How do you get a grip on a surface made largely of charged and polar groups, all of them comfortable in water? That was the problem posed by this site on a bacterial TIGR04076 family protein, where acids, lysines and a little hydrophobic surface lay side by side across strands and loops. The binder was an antibody Fv, numbered here sequentially along each chain. Every structure and binding verdict that follows was predicted by computer, and none was measured.

Here was the target: MNYTDNKVKVTVIESHCPKYKEGDVIRFVGSDLDKENSDNVCMVAMQAIYPFIYAFRRGGNLKNGPYQCIDCGETVKFNIEIDS

And here was the starting design: VH: EVQLLESGGGLVQPGGSLRLSCAASGFTFSDYDMSWVRQAPGKGLEWVSSIDDNSGNIYYADSVKGRFTISRDNSKNTLYLQMNSLRAEDTAVYYCARGDKSSKKYRGALDVWGQGTTVTVSS VL: QAVLTQPASLSASPGASASLTCTLRSGFSVDHYHIYWYQQKPGSPPQYLLRYDSDSDKQQGSGVPSRFSGSKDASANAGILLISGLQSEDEADYYCMILRQMKNVFGGGTKLTVL

Predicted structure:
């Protein structure tokens, strides 16, 4: 059985939240966070965008962005893409 | 010693084309994001384009989008910029610059620069 | 209107300090950007100096002396490059840069003269 298992890169493209700056990245290898090569990880943001991260991991044909955090009215927008 | 060496500049008429090359040495070229930055005579720096390690993600300044094409050949350790439909405002020194290692946190620093190659667009 | 504004020129004496500002346009907050600094001497390509976001998230460029440092002034909405102990070789053009929507945006540059 062949599974697509892409590495995934999340990039902050707009931030009004003190936790994120434009250009911050969060990286995934398989089911794992690449902790050494990732910036801060907000779990509320992950709850909102992880289904799309998983879709890219599996080769889903989705727009790269924007995806956004839905907490508190502070906007953080992300771009999600297959990582090299 | 990490080095970047640009070539392919020259004098061209408006509407013409040029292809710039940047030869890389002293590092694993295929691991790094790469960029072109230009500087018009007596002016500041202007980012032109960037490309990631496997050409999967490519970005252009609005001023060159649709006219310039960035590419790379990792087997030749070379970055390219194809410049079409050239205009007088494209006259500049064009620098090749190394970005971050693509597997690391992306911060966008351009930490190694070439010496530049001069493009002059003039009637 | 430019996203980043730098004064065109600045003069300072040898041994003194120079404070170079990089002001973001209204609608942009310095608190949401990493600030990058580059030095360019006449006839030479730019050289990366440093990046500053906070005291716990910053980076000095390779071989760049510690007398070059970054900070932010939130009340002025500006990034700051501080050069202490000025030497004649610090006479150069200095550019700030931010990443905005995955694109590099440079300031107009400041010409520093050491007199």
């Amino acid at each position: 059985m062949n599974y697509t298992d892409n590495k995934v890169k999340v990039t902050v493209i707009e931030s009004h939240c003190p936790k994120y700056k434009e250009g911050d990245v969060i990286r995934f290898v398989g089911s794992d966070l690449d902790k050494e090569n990732s910036d801060n990880v907000c779990m509320v943001a992950m709850q909102a965008i992880y289904p799309f991260i998983y879709a890219f991991r599996r080769g889903g044909n989705l727009k790269n962005g924007p995806y956004q955090c839905i907490d508190c009215g502070e906007t953080v927008k992300f771009n999600i893409e297959i990582d090299s | 010693e990490v080095q970047l060496l640009e070539s392919g500049g020259g004098l061209v008429q408006p509407g013409g084309s040029l292809r710039l090359s940047c030869a890389a040495s002293g590092f694993t070229f295929s691991d790094y994001d790469m960029s072109w930055v230009r500087q018009a005579p007596g002016k500041g720096l202007e980012w032109v384009s960037s490309i990631d390690d496997n050409s999967g993600n490519i970005y252009y300044a609005d001023s060159v989008k649709g006219r310039f094409t960035i590419s790379r050949d990792n087997s030749k350790n070379t970055l390219y910029l194809q410049m079409n439909s050239l205009r007088a405002e494209d006259t500049a020194v064009y620098y090749c610059a190394r970005g971050d290692k693509s597997s690391k946190k992306y911060r966008g620093a351009l930490d190694v620069w070439g010496q530049g190659t001069t493009v002059t667009v003039s009637s | 209107q430019a996203v980043l504004t730098q004064p065109a020129s600045l003069s300072a004496s040898p041994g003194a300090s120079a404070s170079l500002t990089c002001t973001l346009r209204s609608g942009f907050s310095v608190d949401h950007y990493h600030i990058y600094w580059y030095q360019q001497k006449p006839g030479s390509p730019p050289q990366y100096l440093l990046r500053y976001d906070s005291d716990s998230d910053k980076q000095q460029g390779s071989g760049v002396p510690s007398r070059f440092s970054g900070s932010k002034d939130a009340s002025a909405n500006a990034g700051i490059l501080l050069i202490s102990g000025l030497q004649s070789e610090d006479e150069a053009d200095y550019y700030c840069m931010i990443l905005r929507q995955m694109k590099n945006v440079f300031g107009g540059g400041t010409k520093l003269t050491v007199l």

At the outset, the light chain met target Lys21, Glu22 and Asp24 and rested its Met102 on target Thr11 and Ile13. The heavy chain reached target Arg27, Glu81 and Ser84, while its Arg107 formed salt bridges with target Asp24 and Asp39. Each step was judged against the best design so far, which I'll call the parent, and only an improvement replaced it.

The first step changed heavy-chain lysine 104 to proline and lysine 105 to aspartate. The predicted effect was negative. Lys104 had made a backbone hydrogen bond to target Arg27, and Lys105 had lain against target Asn37, Ser38 and Asp39. The variant could not be placed reliably, so I can only suggest that proline constrained the loop or that Asp39 repelled the new acid.

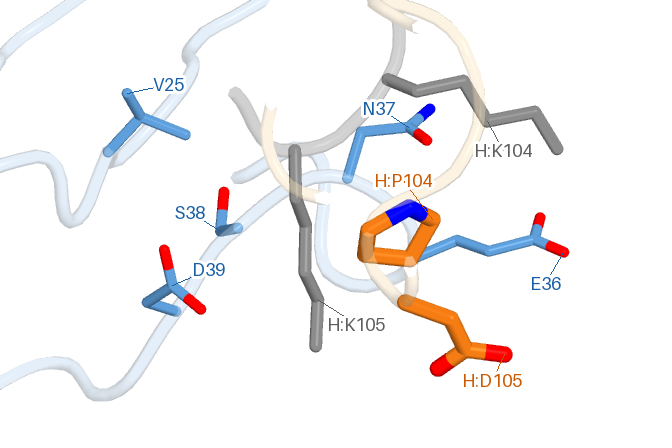
Heavy-chain lysine 104 to proline and lysine 105 to aspartate on the parent's pose, with old side chains gray, new ones orange, and target residues, including Asn37 and Asp39, blue. Dashes in these pictures mark polar contacts in a single prediction; only those that persist from model to model count as bonds in the text.

Next came heavy-chain asparagine 54 to aspartate with light-chain aspartate 31 to asparagine, and the predicted effect was neutral. Asp54 turned a glancing contact with target Ser84 into a hydrogen bond, while position 31 still only grazed target Lys21. The added bond brought no evident benefit, and the parent stayed.

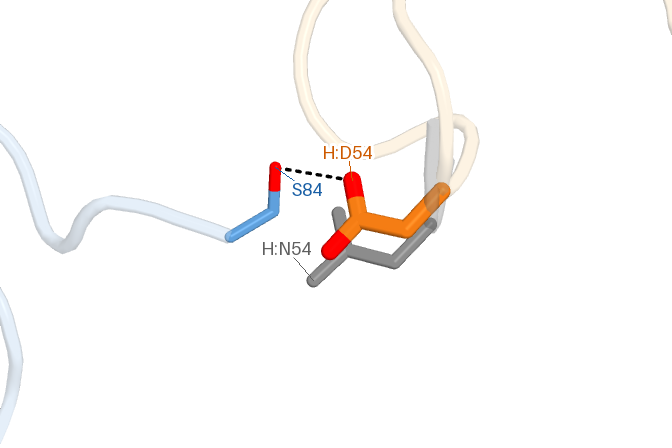
Heavy-chain asparagine 54 to aspartate, beside target Ser84.

Changing heavy-chain lysine 105 to leucine and arginine 107 to tyrosine left the prediction about level. Position 105 moved to target Gly23, and both the salt bridges from 107 and the loop's backbone bonds to target Arg27 disappeared. New packing may have compensated, with heavy-chain Lys104 on target Asn37 and Ser38, and heavy-chain Tyr106 on target Lys9.

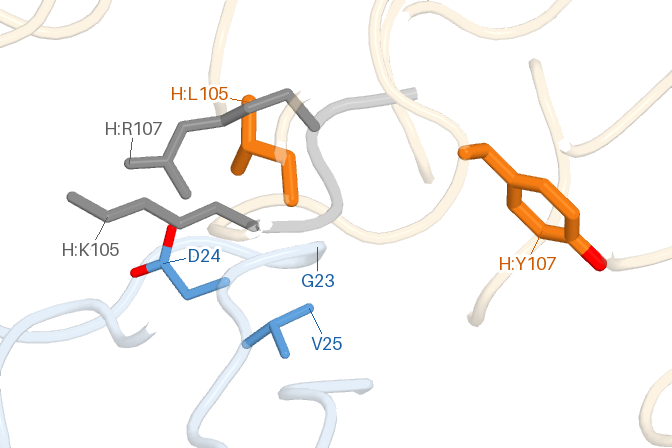
Heavy-chain lysine 105 to leucine and arginine 107 to tyrosine near target Gly23, Asp24 and Val25, with the parent laid onto the new pose.

For light-chain histidine 34 to tyrosine and methionine 102 to leucine, the predicted effect was positive. Tyr34 kept histidine's contact with target Lys21 and hydrogen bond to Asp24, and now also pressed against Asp24. The branched Leu102 covered target Asn79 as well as Thr11 and Ile13. Elsewhere, heavy-chain Tyr59 gained a hydrogen bond to target Glu81, as did light-chain His32 to the backbone of target Cys17. Either substitution could have improved the fit, and both were carried forward.

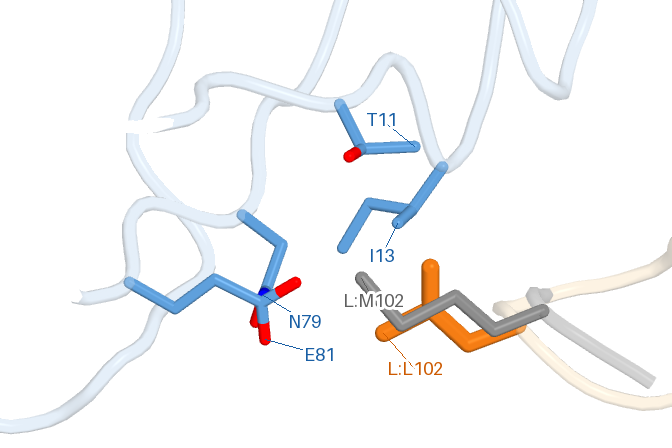
Light-chain methionine 102 to leucine, with target Thr11, Ile13, Asn79 and Glu81.

Heavy-chain aspartate 53 to serine, paired with light-chain tyrosine 34 to glutamine, had a negative predicted effect. Ser53 lost the hydrogen bond to target Ser84. Gln34 merely brushed target Asp24, so a flexible amide apparently replaced neither the ring's packing nor its hydrogen bond.

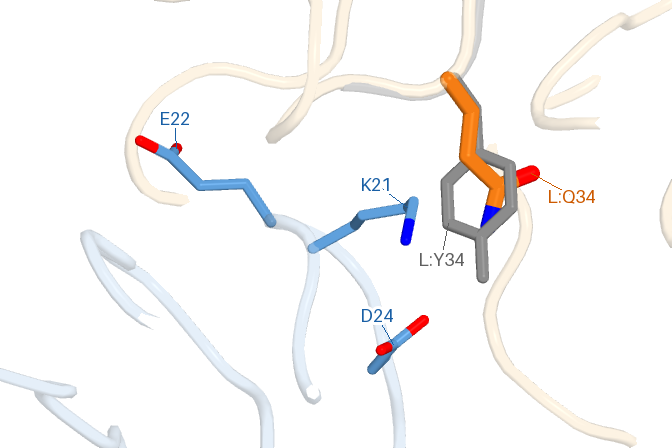
Light-chain tyrosine 34 to glutamine, with target Lys21, Glu22 and Asp24.

The next step combined heavy-chain arginine 107 to tyrosine with light-chain leucine 102 to aspartate. Its predicted effect was strongly negative, and no dependable pose emerged. Since Tyr107 had been tolerated earlier, albeit in different company, suspicion fell on Asp102, which put a charge where leucine had covered target Ile13.

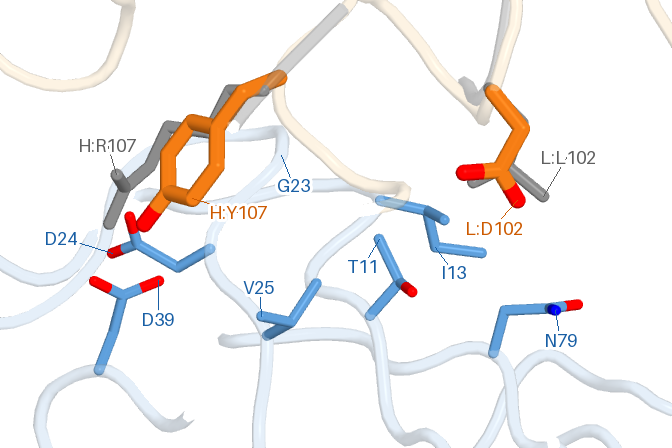
Heavy-chain arginine 107 to tyrosine and light-chain leucine 102 to aspartate on the parent's pose, with target Thr11, Ile13, Asp24 and Asp39.

With light-chain aspartate 31 to glycine and tyrosine 34 to tryptophan, the predicted effect was negative. Position 31 remained peripheral. Trp34 still lay on target Lys21 but lost Asp24, suggesting that an aromatic ring here also needed a well-placed polar group. Heavy-chain Arg107 also ended up near the like charge of target Lys9.

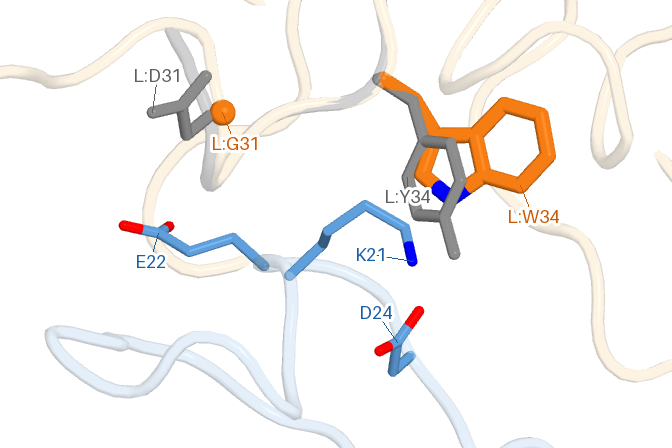
Light-chain aspartate 31 to glycine and tyrosine 34 to tryptophan, with target Lys21, Glu22 and Asp24.

Heavy-chain asparagine 57 to tryptophan and light-chain glutamine 101 to methionine came out negative in the prediction. Asn57 had rested on target Glu81 and bonded to the Ile82 backbone, whereas tryptophan, perhaps too bulky, only skimmed target Lys9 and Glu81. Heavy-chain Tyr59 lost its bond to Glu81 too. Met101 preserved the bond to target Glu22, which ran through the binder's backbone.

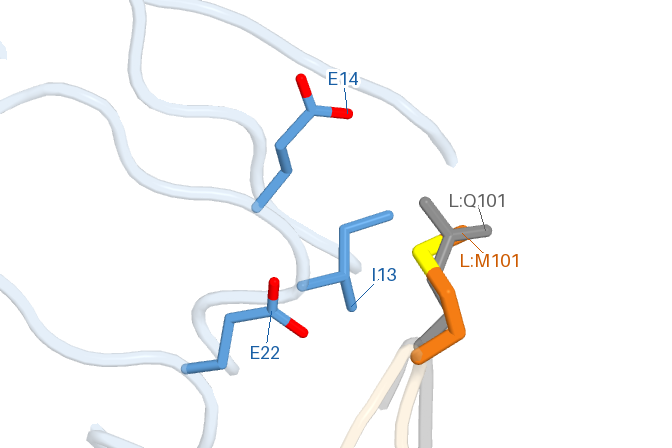
Light-chain glutamine 101 to methionine, with target Ile13, Glu14 and Glu22.

Then came heavy-chain glycine 56 to isoleucine and serine 102 to lysine. Here the predicted effect was positive. Where glycine had made no lasting contact, Ile56 laid a hydrophobic side chain against target Ile82 and Ser84. Lys102 traded a backbone bond to target Arg27 for packing on Ser84 and a bond to its backbone, though it approached the like charge of target Lys7. Together they probably secured the target's C-terminal end, and both entered the parent.

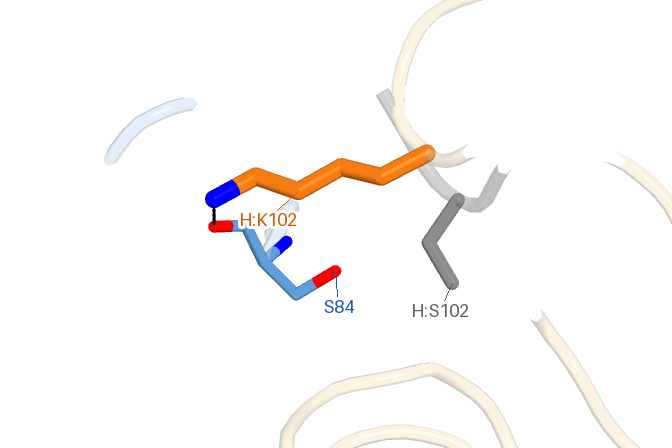
Heavy-chain serine 102 to lysine, beside target Ser84.

Heavy-chain tyrosine 59 to glutamate with light-chain histidine 32 to phenylalanine produced a large negative predicted effect. Glu59 lost the hydrogen bond to target Glu81, which may have repelled it. Phe32 still packed along target Ser15 through Cys17 and added Pro18, but lacking ring nitrogens, it gave up histidine's bonds to the backbone of target Cys17 and Tyr20.

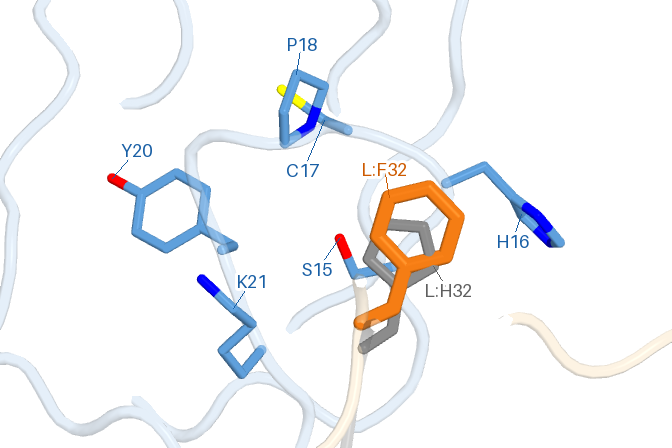
Light-chain histidine 32 to phenylalanine, with target Ser15 through Pro18, Tyr20 and Lys21.

The following step took heavy-chain asparagine 57 to arginine and lysine 105 to glutamine, and the predicted effect was sharply negative. In the parent, Asn57 had engaged target Glu81 and Ile82, and Lys105 had touched target Ser38 and Asp39. Arginine, like tryptophan, may have been too large at 57, but without a trustworthy pose the cause remained open.

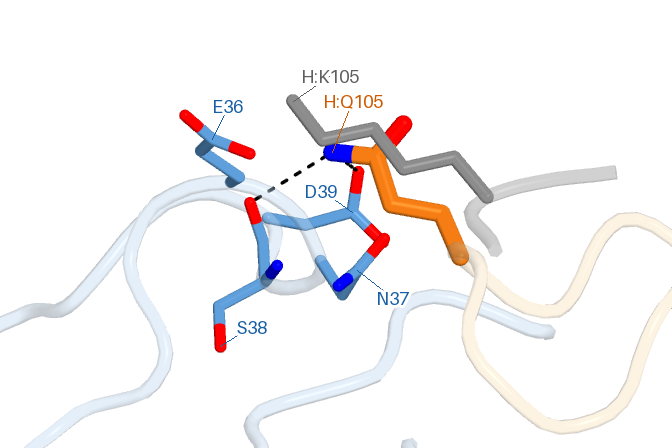
Heavy-chain lysine 105 to glutamine, with target Glu36 through Asp39.

What about heavy-chain tyrosine 59 to asparagine with light-chain leucine 99 to glutamate? The predicted effect was strongly negative, and the complex could not be modelled with confidence. Asparagine was plausibly too short to reach target Glu81, while glutamate brought an acid to where leucine had skirted target Glu22 and Gly23.

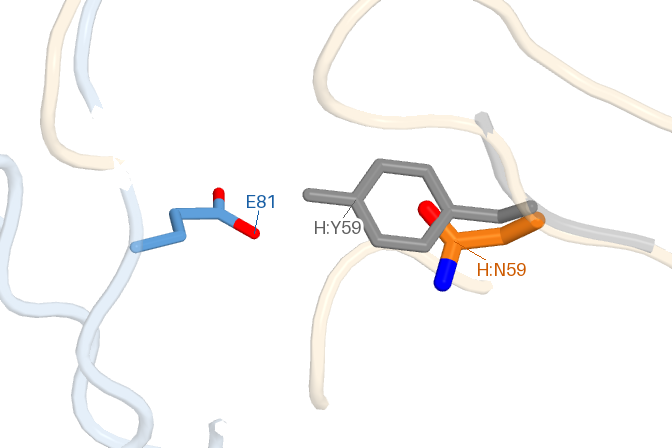
Heavy-chain tyrosine 59 to asparagine on the parent's pose, beside target Glu81.

Light-chain leucine 99 to phenylalanine and leucine 102 to phenylalanine had a heavily negative predicted effect. Yet Phe99 settled onto target Gly23, and Phe102 retained target Thr11, Ile13 and Asn79. Heavy-chain Arg107 came near the like charge of target Arg27, but the contacts did not really explain so large a loss.

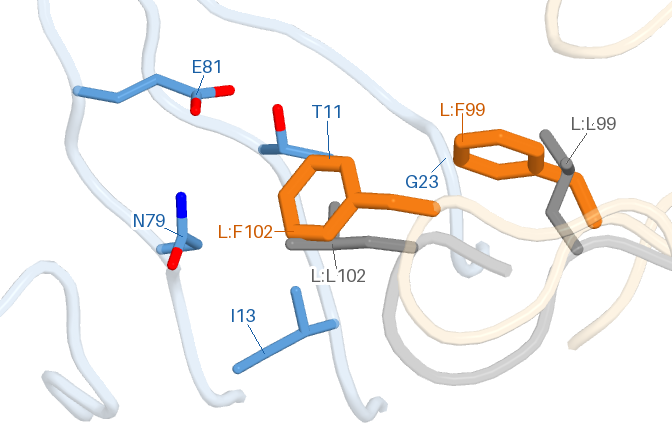
Light-chain leucines 99 and 102 to phenylalanine, with target Thr11, Ile13, Gly23 and Asn79.

Another step changed light-chain histidine 32 to leucine and leucine 102 to tryptophan. The predicted effect was negative by a wide margin, with no reliable placement of the binder. Leucine's side chain could not have made histidine's bonds to target Cys17 and Tyr20, and tryptophan may have crowded the patch around target Ile13.

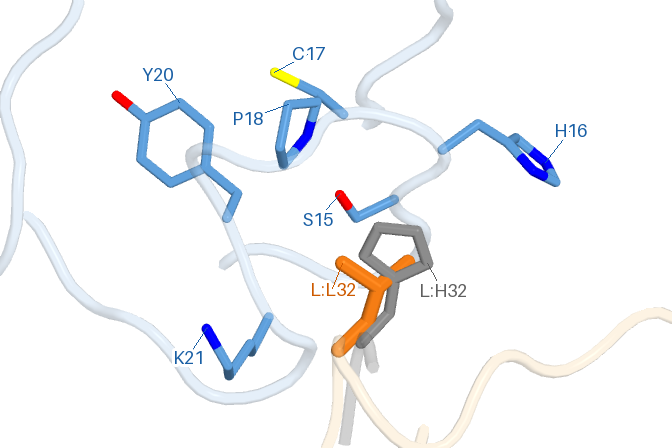
Light-chain histidine 32 to leucine on the parent's pose, with target Ser15 through Pro18, Tyr20 and Lys21.

Light-chain tyrosine 33 to histidine and glutamine 101 to glycine gave a positive predicted effect. His33 stayed against target Glu22 but lost tyrosine's hydrogen bond. Gly101 kept the backbone bond to Glu22 and dropped glutamine's bond to the backbone of target Ile13. Those local losses did not explain the gain. Perhaps smaller residues let the Fv settle differently, since heavy-chain Lys102 acquired a salt bridge to target Asp83. Both substitutions were kept.

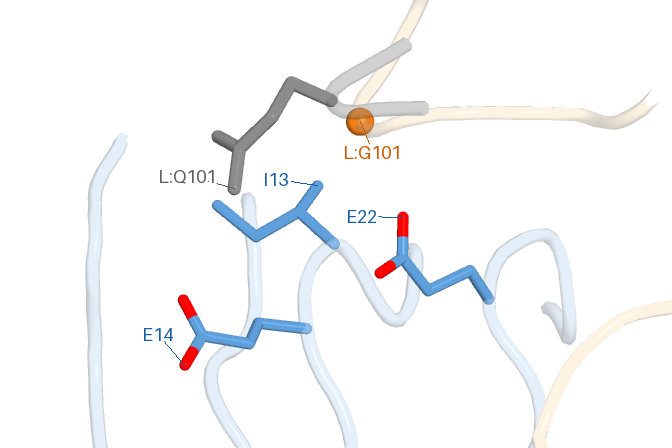
Light-chain glutamine 101 to glycine, with target Ile13, Glu14 and Glu22.

For light-chain tyrosine 34 to valine and glycine 101 to serine, the predicted effect was large and negative. The short valine no longer reached target Lys21 or Asp24. Ser101 maintained the backbone bond to target Glu22, and light-chain Arg100 even gained a salt bridge to target Glu14, so losing tyrosine seemed the likelier cause.

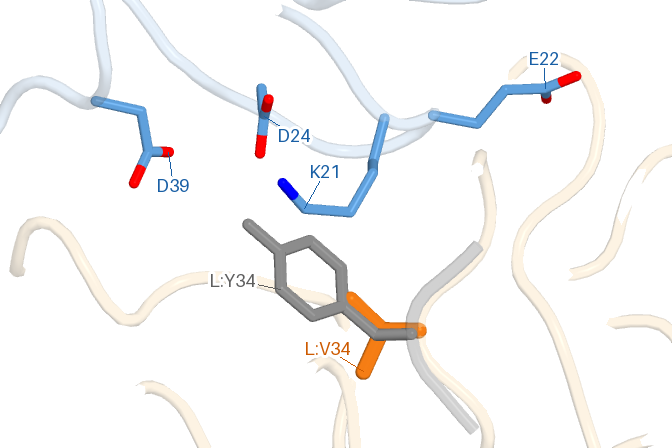
Light-chain tyrosine 34 to valine, with target Lys21, Glu22, Asp24 and Asp39.

Heavy-chain aspartate 52 to serine came with heavy-chain lysine 104 to tyrosine. The predicted effect was strongly negative. Ser52 lost aspartate's hydrogen bond to target Ser84, and heavy-chain Asn57 switched its bond from the backbone of target Ile82 to Glu81. Position 104 made only faint contacts before and after, which pointed tentatively to position 52.

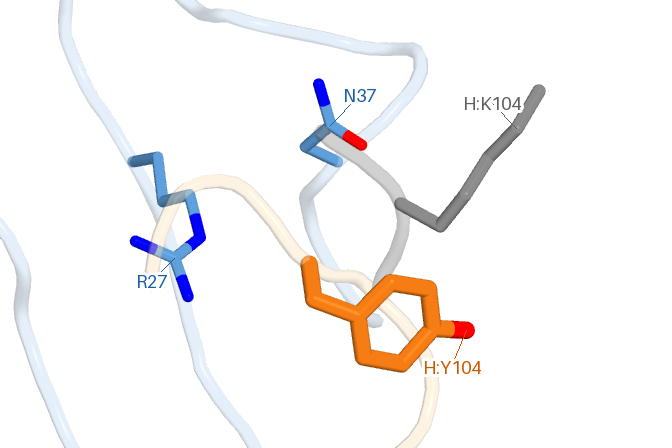
Heavy-chain lysine 104 to tyrosine, with target Arg27 and Asn37.

The best design overall therefore carried heavy-chain Ile56 and Lys102, with light-chain His33, Tyr34, Gly101 and Leu102. It was predicted to be far better than the start, and its interface was modelled with confidence.

Here was its sequence: VH: EVQLLESGGGLVQPGGSLRLSCAASGFTFSDYDMSWVRQAPGKGLEWVSSIDDNSINIYYADSVKGRFTISRDNSKNTLYLQMNSLRAEDTAVYYCARGDKKSKKYRGALDVWGQGTTVTVSS VL: QAVLTQPASLSASPGASASLTCTLRSGFSVDHHYIYWYQQKPGSPPQYLLRYDSDSDKQQGSGVPSRFSGSKDASANAGILLISGLQSEDEADYYCMILRGLKNVFGGGTKLTVL

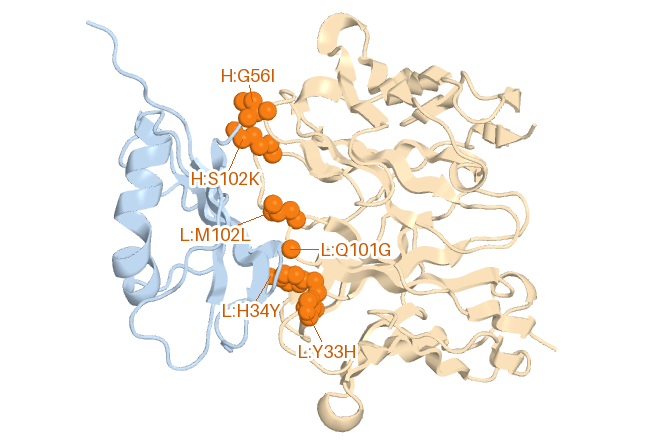
The whole final complex, with the target pale blue, the binder pale orange, and side chains that differed from the start as orange spheres.

So what did this target want? Substitutions always came in pairs, so each individual preference was an inference. On the light chain, the predictions favored rings that could both pack and hydrogen-bond: histidine at 32, against the backbone of target Cys17 and Tyr20, and tyrosine at 34, across target Lys21 and Asp24. They favored a medium-sized aliphatic residue, leucine, at 102 over target Ile13, and histidine at 33 together with glycine at 101 beside target Glu22. Light-chain Asp53 and Arg100, never varied, supplied opposite charges for target Lys21 and Glu22.

On the heavy chain, the predictions favored surrounding target Glu81 through Ser84, with short hydrogen-bonding side chains in Asp52, Asp53 and Asn57, hydrophobic packing from Ile56, and the longer reach of Tyr59 and Lys102. Heavy-chain positions 54, 105 and 107 tolerated some change.

The things to avoid, by these predictions, were a charge or an aromatic ring at light-chain 102, bulk at heavy-chain 57, new acids beside the target's own, and any replacement that surrendered the hydrogen bonds of light-chain His32 and Tyr34 or heavy-chain Asp52, Asp53 and Tyr59.